Designing a nanobody against a bacterial PC4 domain protein

The target is a bacterial protein containing a transcriptional coactivator p15 (PC4) C-terminal domain.

Target sequence: MDKEEGEIGRMQINPTDYLLFSIKEYKGKQYIDLRKYVVSDSYTGFTKQGVRFASELFNEFEEKIELLKEALPKNESKS

Starting nanobody binder, numbered sequentially along the chain: QVQLVESGGGLVQAGGSLRLSCAASGSTLIILQMGWYRQAPGKQRELVAVITSSGSTHYADSVEGRSTISSDNAKNTVYLQLSSLKPEDTAVYYCNAVYDDFDNPFELYFYWGQGTQVTVSS

Here is the predicted structure of the unmutated complex.
Amino acid sequence: MDKEEGEIGRMQINPTDYLLFSIKEYKGKQYIDLRKYVVSDSYTGFTKQGVRFASELFNEFEEKIELLKEALPKNESKS
Amino acid sequence: QVQLVESGGGLVQAGGSLRLSCAASGSTLIILQMGWYRQAPGKQRELVAVITSSGSTHYADSVEGRSTISSDNAKNTVYLQLSSLKPEDTAVYYCNAVYDDFDNPFELYFYWGQGTQVTVSS
């Protein structure tokens, strides 16, 4: 399956579900879109489960991801 | 009001072919994907094929190699060509469309057609 328009990557969450990382553009503005995407026998495609925010908030988002990483108990993995 | 209108169903003999069409109308929102699903009596609805606005496609294993999904984005229309039809392809085929609403950026809208019957005789 090829990448969706604007897709940067996807992280498999379980056998049928992915977290889809996308950059979307609308009316000259860029948005980060993080969304559940499903590949299953009953449905394949985008879902309503997601968040979208303006790309200029990316640095704050990255800071909050680092807080999540630091809050995890001894979970430093390079796979 | 969004409407999805399927056409192209009917009775066909095993080994034959059909082309299904689904035209979407009634909204200026962006269509992210359109697809075909089917439901046989007493069975759960299953995916047949999906195509996204970027042209990416996905097919169920049961129809891969004998089906082609395509779109005419200018007409908001999706097509499904099925060939080498088998009795187990008998089902109601439903069109699906997913729309993106940037004026309400946290909502996608899902619409389904009323379906078109495909009957494959042996």

However plausible they seem, all the structures and binding effects here are computed, and none is measured.

The starting binder is the first parent sequence, the best design so far against which a mutant is judged. Its L108, in CDR3, rests against target R35. What happens to affinity when L108->R is introduced?

Prediction: Affinity falls, and the parent sequence stays. The mutant cannot be placed on the target reliably. A likely cause is repulsion, since the substitution brings a positive charge up to the target's own arginine.

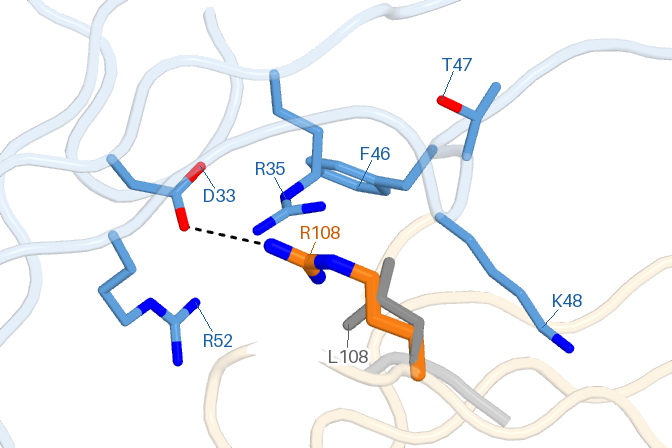
L108->R near target R35, F46, K48 and R52, with the old side chain in gray, the new one in orange and target residues in blue. Here and below, any dashes link polar atoms that lie close in one sampled model; the discussion ignores those that don't recur across predictions.

In the binder's CDR2, S54 lies against target E5 and T57 makes no lasting contact, while L108 in CDR3 meets target R35. Is complex formation favoured or disfavoured by S54->A + T57->D + L108->F?

Prediction: Neither, so the parent sequence is kept. A54 only grazes E5, D57 stays off the target, and F108 touches both R35 and target F46. Elsewhere, binder D103 gains a hydrogen bond to target Y26 as binder I30 loses touch with that ring. Position 108 seems to accept another nonpolar side chain, though the three effects could be cancelling.

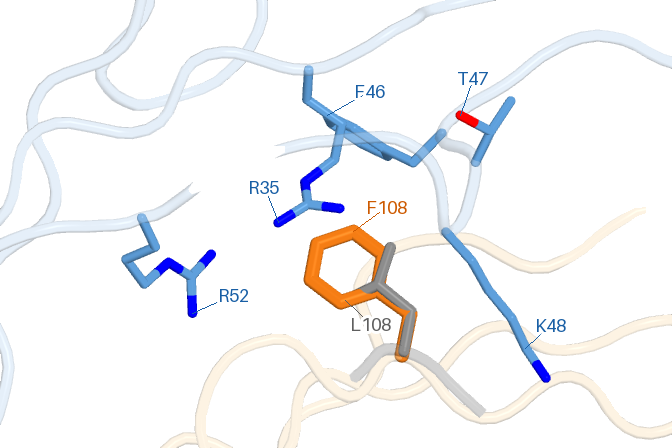
L108->F with target R35, F46, T47, K48 and R52.

Binder S54 sits beside target E5, near the start of the target chain. Will the target be bound less tightly after S54->T?

Prediction: No, about equally tightly, and the parent sequence stands. Threonine keeps the hydroxyl group and the contact with E5. Its extra methyl group apparently finds nothing useful to do.

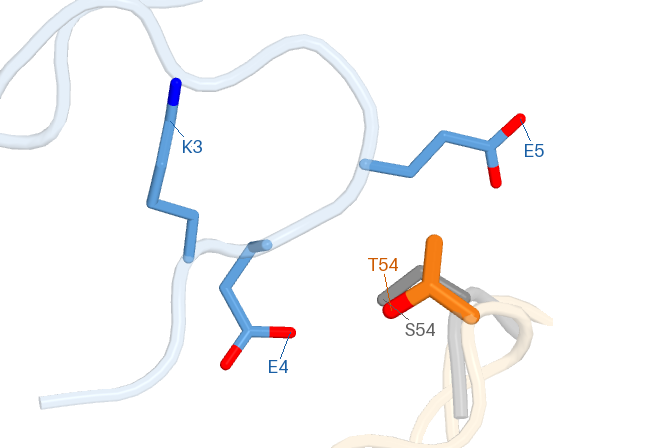
S54->T with target K3, E4 and E5.

Q33, in the binder's CDR1, hydrogen bonds to target Y43 and to the backbone of T44 and F46, and lies over G45. Could Q33->M strengthen binding?

Prediction: No, it likely weakens binding, and the substitution is dropped. No dependable binding arrangement emerges. Methionine is about as long as glutamine but lacks the amide that donates and accepts hydrogen bonds, so the target's backbone groups are probably left without a partner.

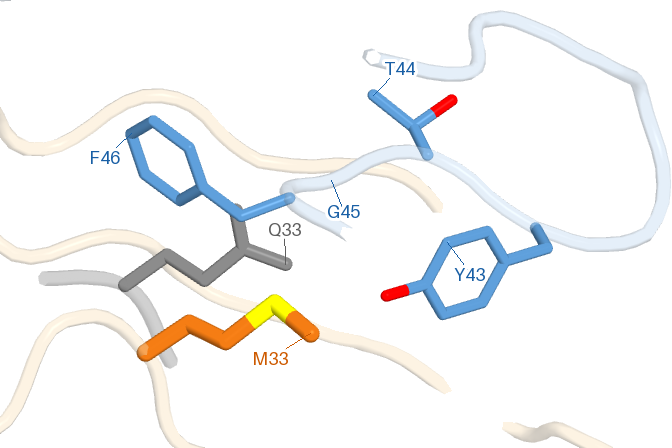
Q33->M with target Y43, T44, G45 and F46.

Binder Q33 bonds to the target's Y43 to F46 stretch, S56 in CDR2 bonds to the backbone of target K3, and F110 in CDR3 leans on target Y43, T47 and K48. What happens to affinity with Q33->L + S56->F + F110->L?

Prediction: Affinity falls, leaving the parent sequence in place. The model cannot settle on a complex. Two hydrogen-bonding side chains and an aromatic ring go at once, so no single cause can be assigned, although losing the amide of Q33 fits the methionine result.

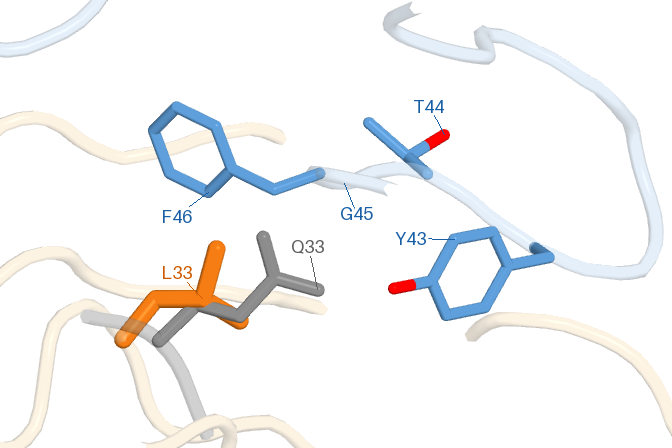
Q33->L with target Y43, T44, G45 and F46.

The ring of binder F110 lies against target Y43, T47 and K48. Is complex formation favoured or disfavoured by F110->R alone?

Prediction: Disfavoured, and the mutant is set aside. Its position on the target is uncertain. Arginine probably replaces the flat nonpolar ring poorly, and it brings a positive charge toward K48.

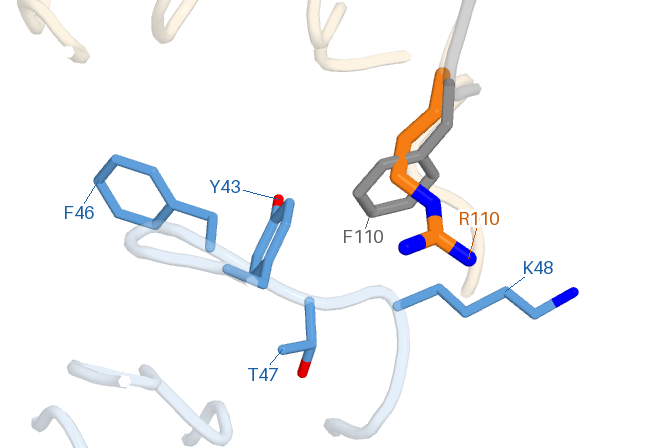
F110->R with target Y43, F46, T47 and K48.

Binder T52, in CDR2, touches target E4 and hydrogen bonds to it. Will the target be bound less tightly after T52->K?

Prediction: No, about equally tightly, so the parent sequence is unchanged. K52 forms a salt bridge with E4 and reaches target Y37, which it touches and hydrogen bonds to, while binder S56 loses its bond to the backbone of target K3. The new polar contacts may only repay that loss and the cost of drawing a charge out of water.

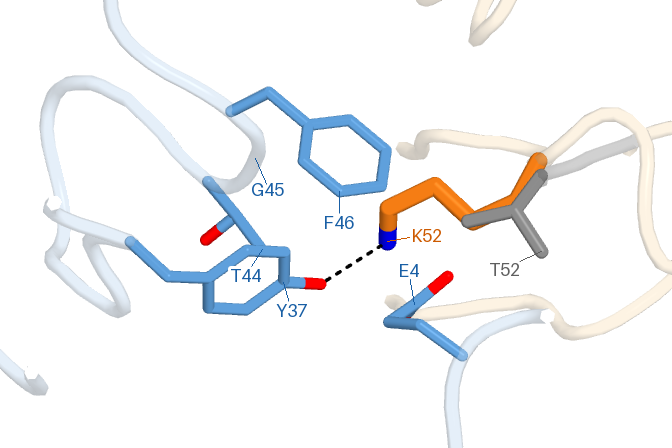
T52->K with target E4, Y37, T44, G45 and F46.

H58, also in the binder's CDR2, rests on target T44. Could H58->Q strengthen binding?

Prediction: No, binding likely stays level, and histidine is retained. Q58 merely brushes target V39 and T44. That a looser contact costs so little suggests this position contributes only modestly.

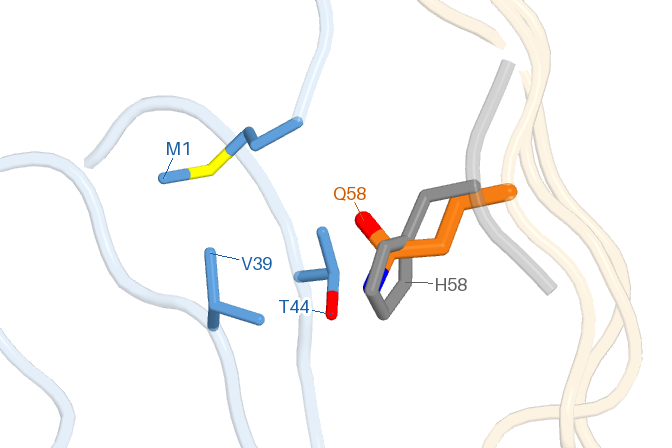
H58->Q with target M1, V39 and T44.

Binder Q33 bonds to target Y43, T44 and F46, V50 in CDR2 touches target T44, and D100 in CDR3 forms a salt bridge with target R52. What happens to affinity with Q33->K + V50->P + D100->G?

Prediction: Affinity falls, and none of the three is kept. No trustworthy complex is found. Any of them could be responsible: lysine cannot accept hydrogen bonds as glutamine does, proline may distort the binder's strand, and glycine gives up the salt bridge.

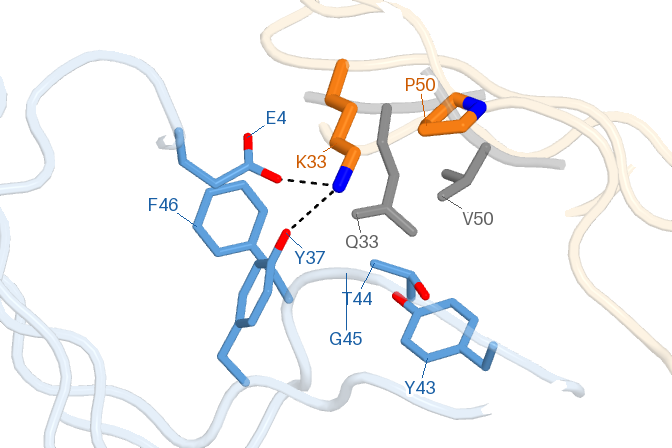
Q33->K + V50->P with target E4, Y37 and Y43 to F46.

Binder T52 still has its contact and hydrogen bond with target E4. Is complex formation favoured or disfavoured by T52->M?

Prediction: Favoured, and this mutant becomes the parent sequence. M52 lies against E4 and the ring of target Y37. The threonine's hydrogen bond goes, as does the one from binder S56 to target K3. Lysine also reached Y37 but brought no gain, so the advantage probably lies in covering that ring with a long side chain that has no charge to bury.

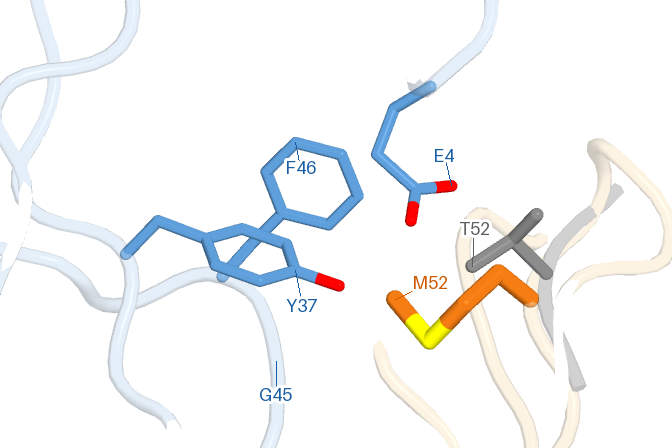
T52->M with target E4, Y37, G45 and F46.

F106, in the binder's CDR3, lies against target R52. Will the target be bound less tightly after F106->L?

Prediction: No, about equally tightly, and the substitution is not adopted here. L106 touches the neighbouring target residue, V51, instead. One nonpolar contact seems to stand in for another, so the aromatic ring looks dispensable.

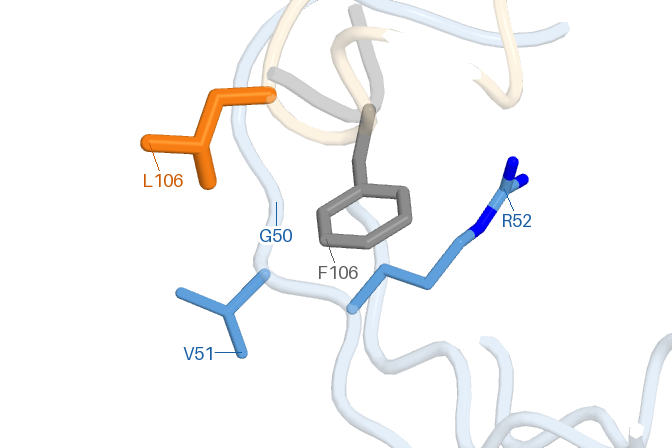
F106->L with target G50, V51 and R52, the old binder being laid onto the new pose.

Binder P105 sits in CDR3 with no consistent contact to the target. Could P105->G strengthen binding?

Prediction: Yes, it likely does, and the parent sequence now carries G105 along with M52. The glycine makes no consistent contact either, but nearby binder D103 now touches target Y26 and hydrogen bonds to it. Trading rigid proline for flexible glycine probably lets the loop settle better, showing how a residue can matter through its neighbours.

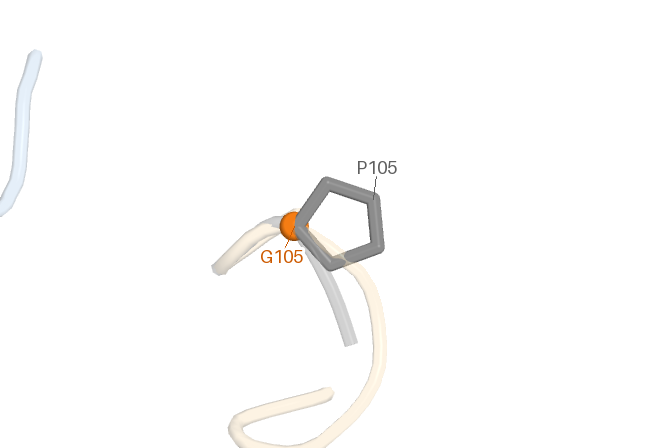
P105->G, with no target residue close enough to be drawn.

L32, in the binder's CDR1, sits against the ring of target F46. What happens to affinity when L32->Y is introduced?

Prediction: Affinity falls sharply, and leucine stays. Y32 keeps the contact with F46 and even adds a hydrogen bond to target R52, so the contacts alone do not explain the loss. The larger, stiffer side chain may crowd a space that leucine fits well.

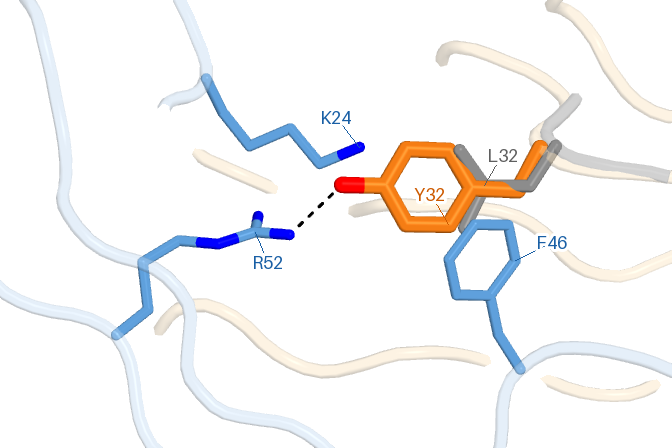
L32->Y with target K24, F46 and R52.

In the current parent sequence, S54 touches target E4 and E5 and hydrogen bonds to E4, D100 pairs with target R52, and F110 lies on target Y43, T47 and K48. Is complex formation favoured or disfavoured by S54->M + D100->E + F110->W?

Prediction: Disfavoured, so all three are discarded. M54 loses E4 and hardly reaches E5. E100 forms salt bridges with both R35 and R52 of the target, and W110 gains a hydrogen bond to Y43 but leaves T47. Among other changes, binder M52 gains target F46, while binder F106 and L108 lose target Y31 and R35 respectively. The losses apparently outweigh the gains, but no one substitution can be blamed.

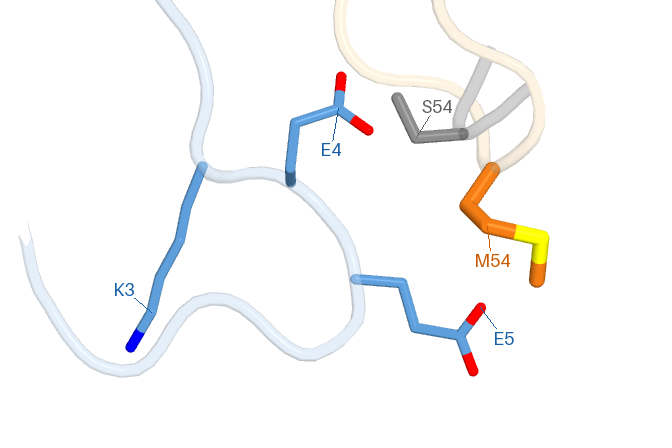
S54->M with target K3, E4 and E5.

Binder F102, in CDR3, nestles among target K24, Y26, Y31 and R52. Will the target be bound less tightly after F102->M?

Prediction: No, about equally tightly, and phenylalanine is kept. M102 holds on to Y26 and R52 but not K24 or Y31. A large, flexible nonpolar side chain seems to fill enough of the site.

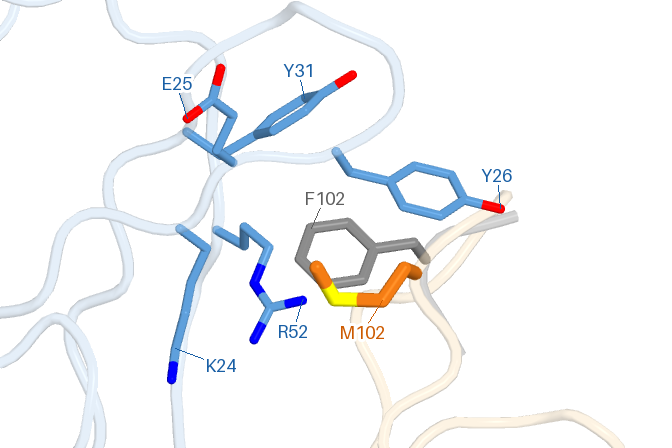
F102->M with target K24, Y26, Y31 and R52.

With binder F102 still set among those two tyrosines and two basic residues of the target, could F102->T strengthen binding?

Prediction: No, it likely weakens binding, and the parent sequence remains. T102 touches Y26 and Y31 and hydrogen bonds to R52. Since methionine is tolerated, the site probably needs nonpolar bulk, which a small side chain cannot make up for with a hydrogen bond.

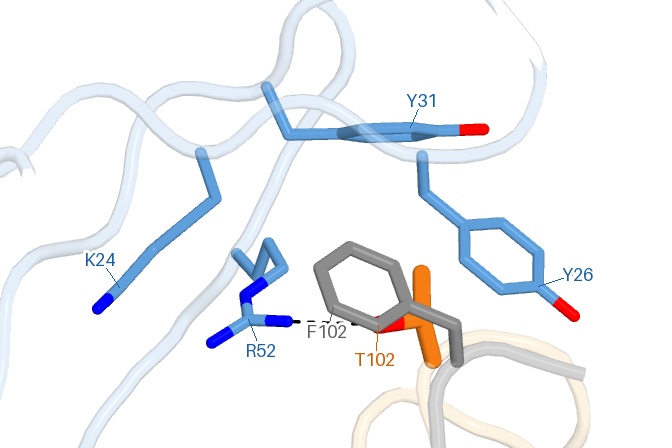
F102->T with target K24, Y26, Y31 and R52.

Within the binder's CDR3, V98 just grazes target Y43, D100 pairs with target R52, and F106 lies against target Y31 and R52. What happens to affinity with V98->I + D100->E + F106->L?

Prediction: Affinity rises, and all three enter the parent sequence. The binder shifts on the target, and I98 rests on target G45. The longer E100 forms salt bridges with target K24, R35 and R52, though it also nears the like-charged D33. L106 touches target R35, K48, G50 and R52, and its backbone hydrogen bonds to R35. Binder Q33 gives up target Y43, G45 and the F46 backbone, instead bonding to target Y37 and lying against F46.

A better match to the target's positive patch is a plausible reason, but the credit belongs to the set. F106->L alone was neutral in an earlier parent sequence, and D100->E was part of a mutant predicted to bind less well.

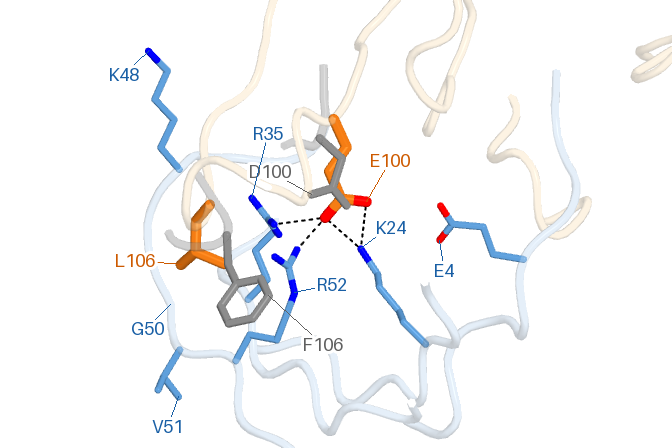
F106->L + D100->E with target K24, R35, K48, G50 and R52.

The backbone of binder G105 now hydrogen bonds to target R52. Is complex formation favoured or disfavoured by G105->R?

Prediction: Strongly disfavoured, and glycine stays. R105 finds no lasting contact, and the binder moves. Its Q33 returns to target Y43, G45 and the F46 backbone, and its framework Y37 loses a hydrogen bond to the backbone of target T44. Glycine has now outperformed both proline and arginine, which suggests that the loop needs its backbone freedom. A positive charge near R52 may add to the penalty.

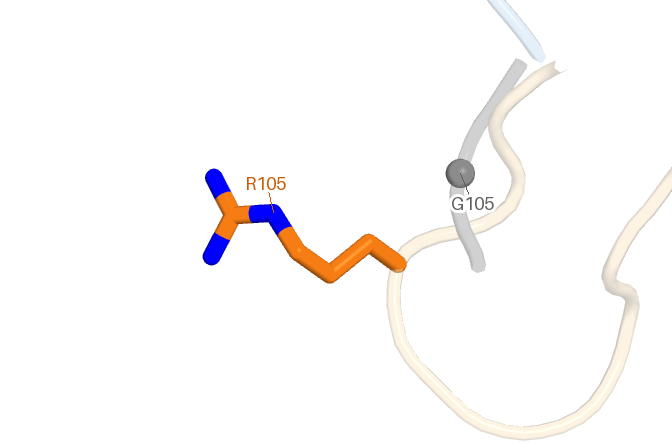
G105->R, with no target residue near enough to appear.

Binder L32 continues to sit against target F46. Will the target be bound less tightly after L32->F?

Prediction: Yes, much less tightly, so the substitution is rejected. F32 still touches F46, but the binder shifts, and its Q33 loses the hydrogen bonds to target Y37 and the T44 backbone while regaining those to Y43 and the F46 backbone. Tyrosine and phenylalanine both fare badly here, which points to the bulk of the ring more than to tyrosine's hydroxyl.

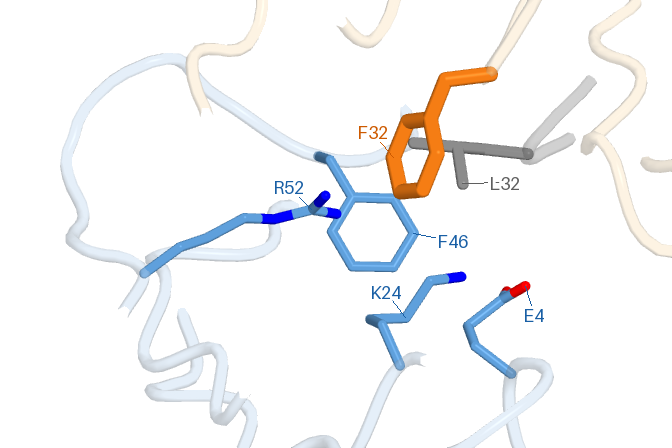
L32->F with target E4, K24, F46 and R52.

The best design overall carries T52->M + V98->I + D100->E + P105->G + F106->L. It is predicted to bind far better than the starting nanobody, with moderate confidence in the modelled interface.

Final sequence: QVQLVESGGGLVQAGGSLRLSCAASGSTLIILQMGWYRQAPGKQRELVAVIMSSGSTHYADSVEGRSTISSDNAKNTVYLQLSSLKPEDTAVYYCNAIYEDFDNGLELYFYWGQGTQVTVSS

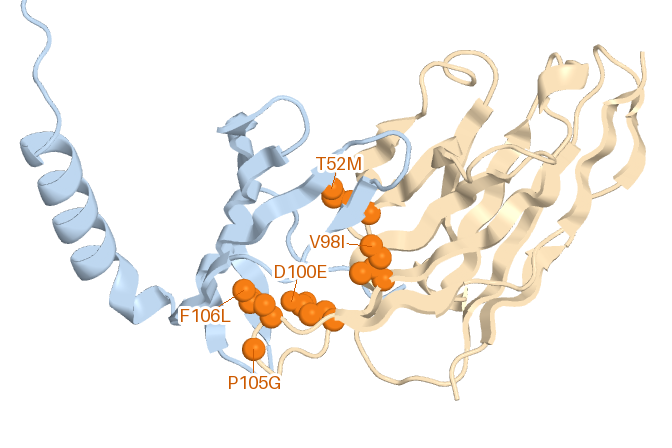
The whole final complex, with the target in pale blue, the binder in pale orange and the side chains that differ from the start as orange spheres.

The predictions favour a binder that holds two parts of this target. The first is target Y37 together with the stretch from D41 to F46. Here they favour leucine at binder position 32 against F46, a hydrogen-bonding glutamine at 33, and a long, uncharged methionine at 52 over Y37 and F46. The binder's framework Y37 and L47 add hydrogen bonds to the target backbone, and F110 covers target Y43.

The second is the basic and aromatic surface formed by target K24, Y26, Y31, R35, K48 and R52. It suits an acid at binder position 100, nonpolar bulk at 102 and 106, a nonpolar side chain at 108, and glycine at 105 to let CDR3 settle. I98, E100 and L106 are supported as a group. Binder D103 and E107 add salt bridges to target K27 and K48, though neither was varied, while modest changes at binder positions 54 and 58 make little predicted difference.

The predictions argue against arginine at binder positions 105, 108 and 110, aromatic rings at 32, a small polar residue at 102, and giving up the amide at 33. They also warn against trusting an added hydrogen bond or salt bridge by itself, since side chain size and loop fit often seem to matter more.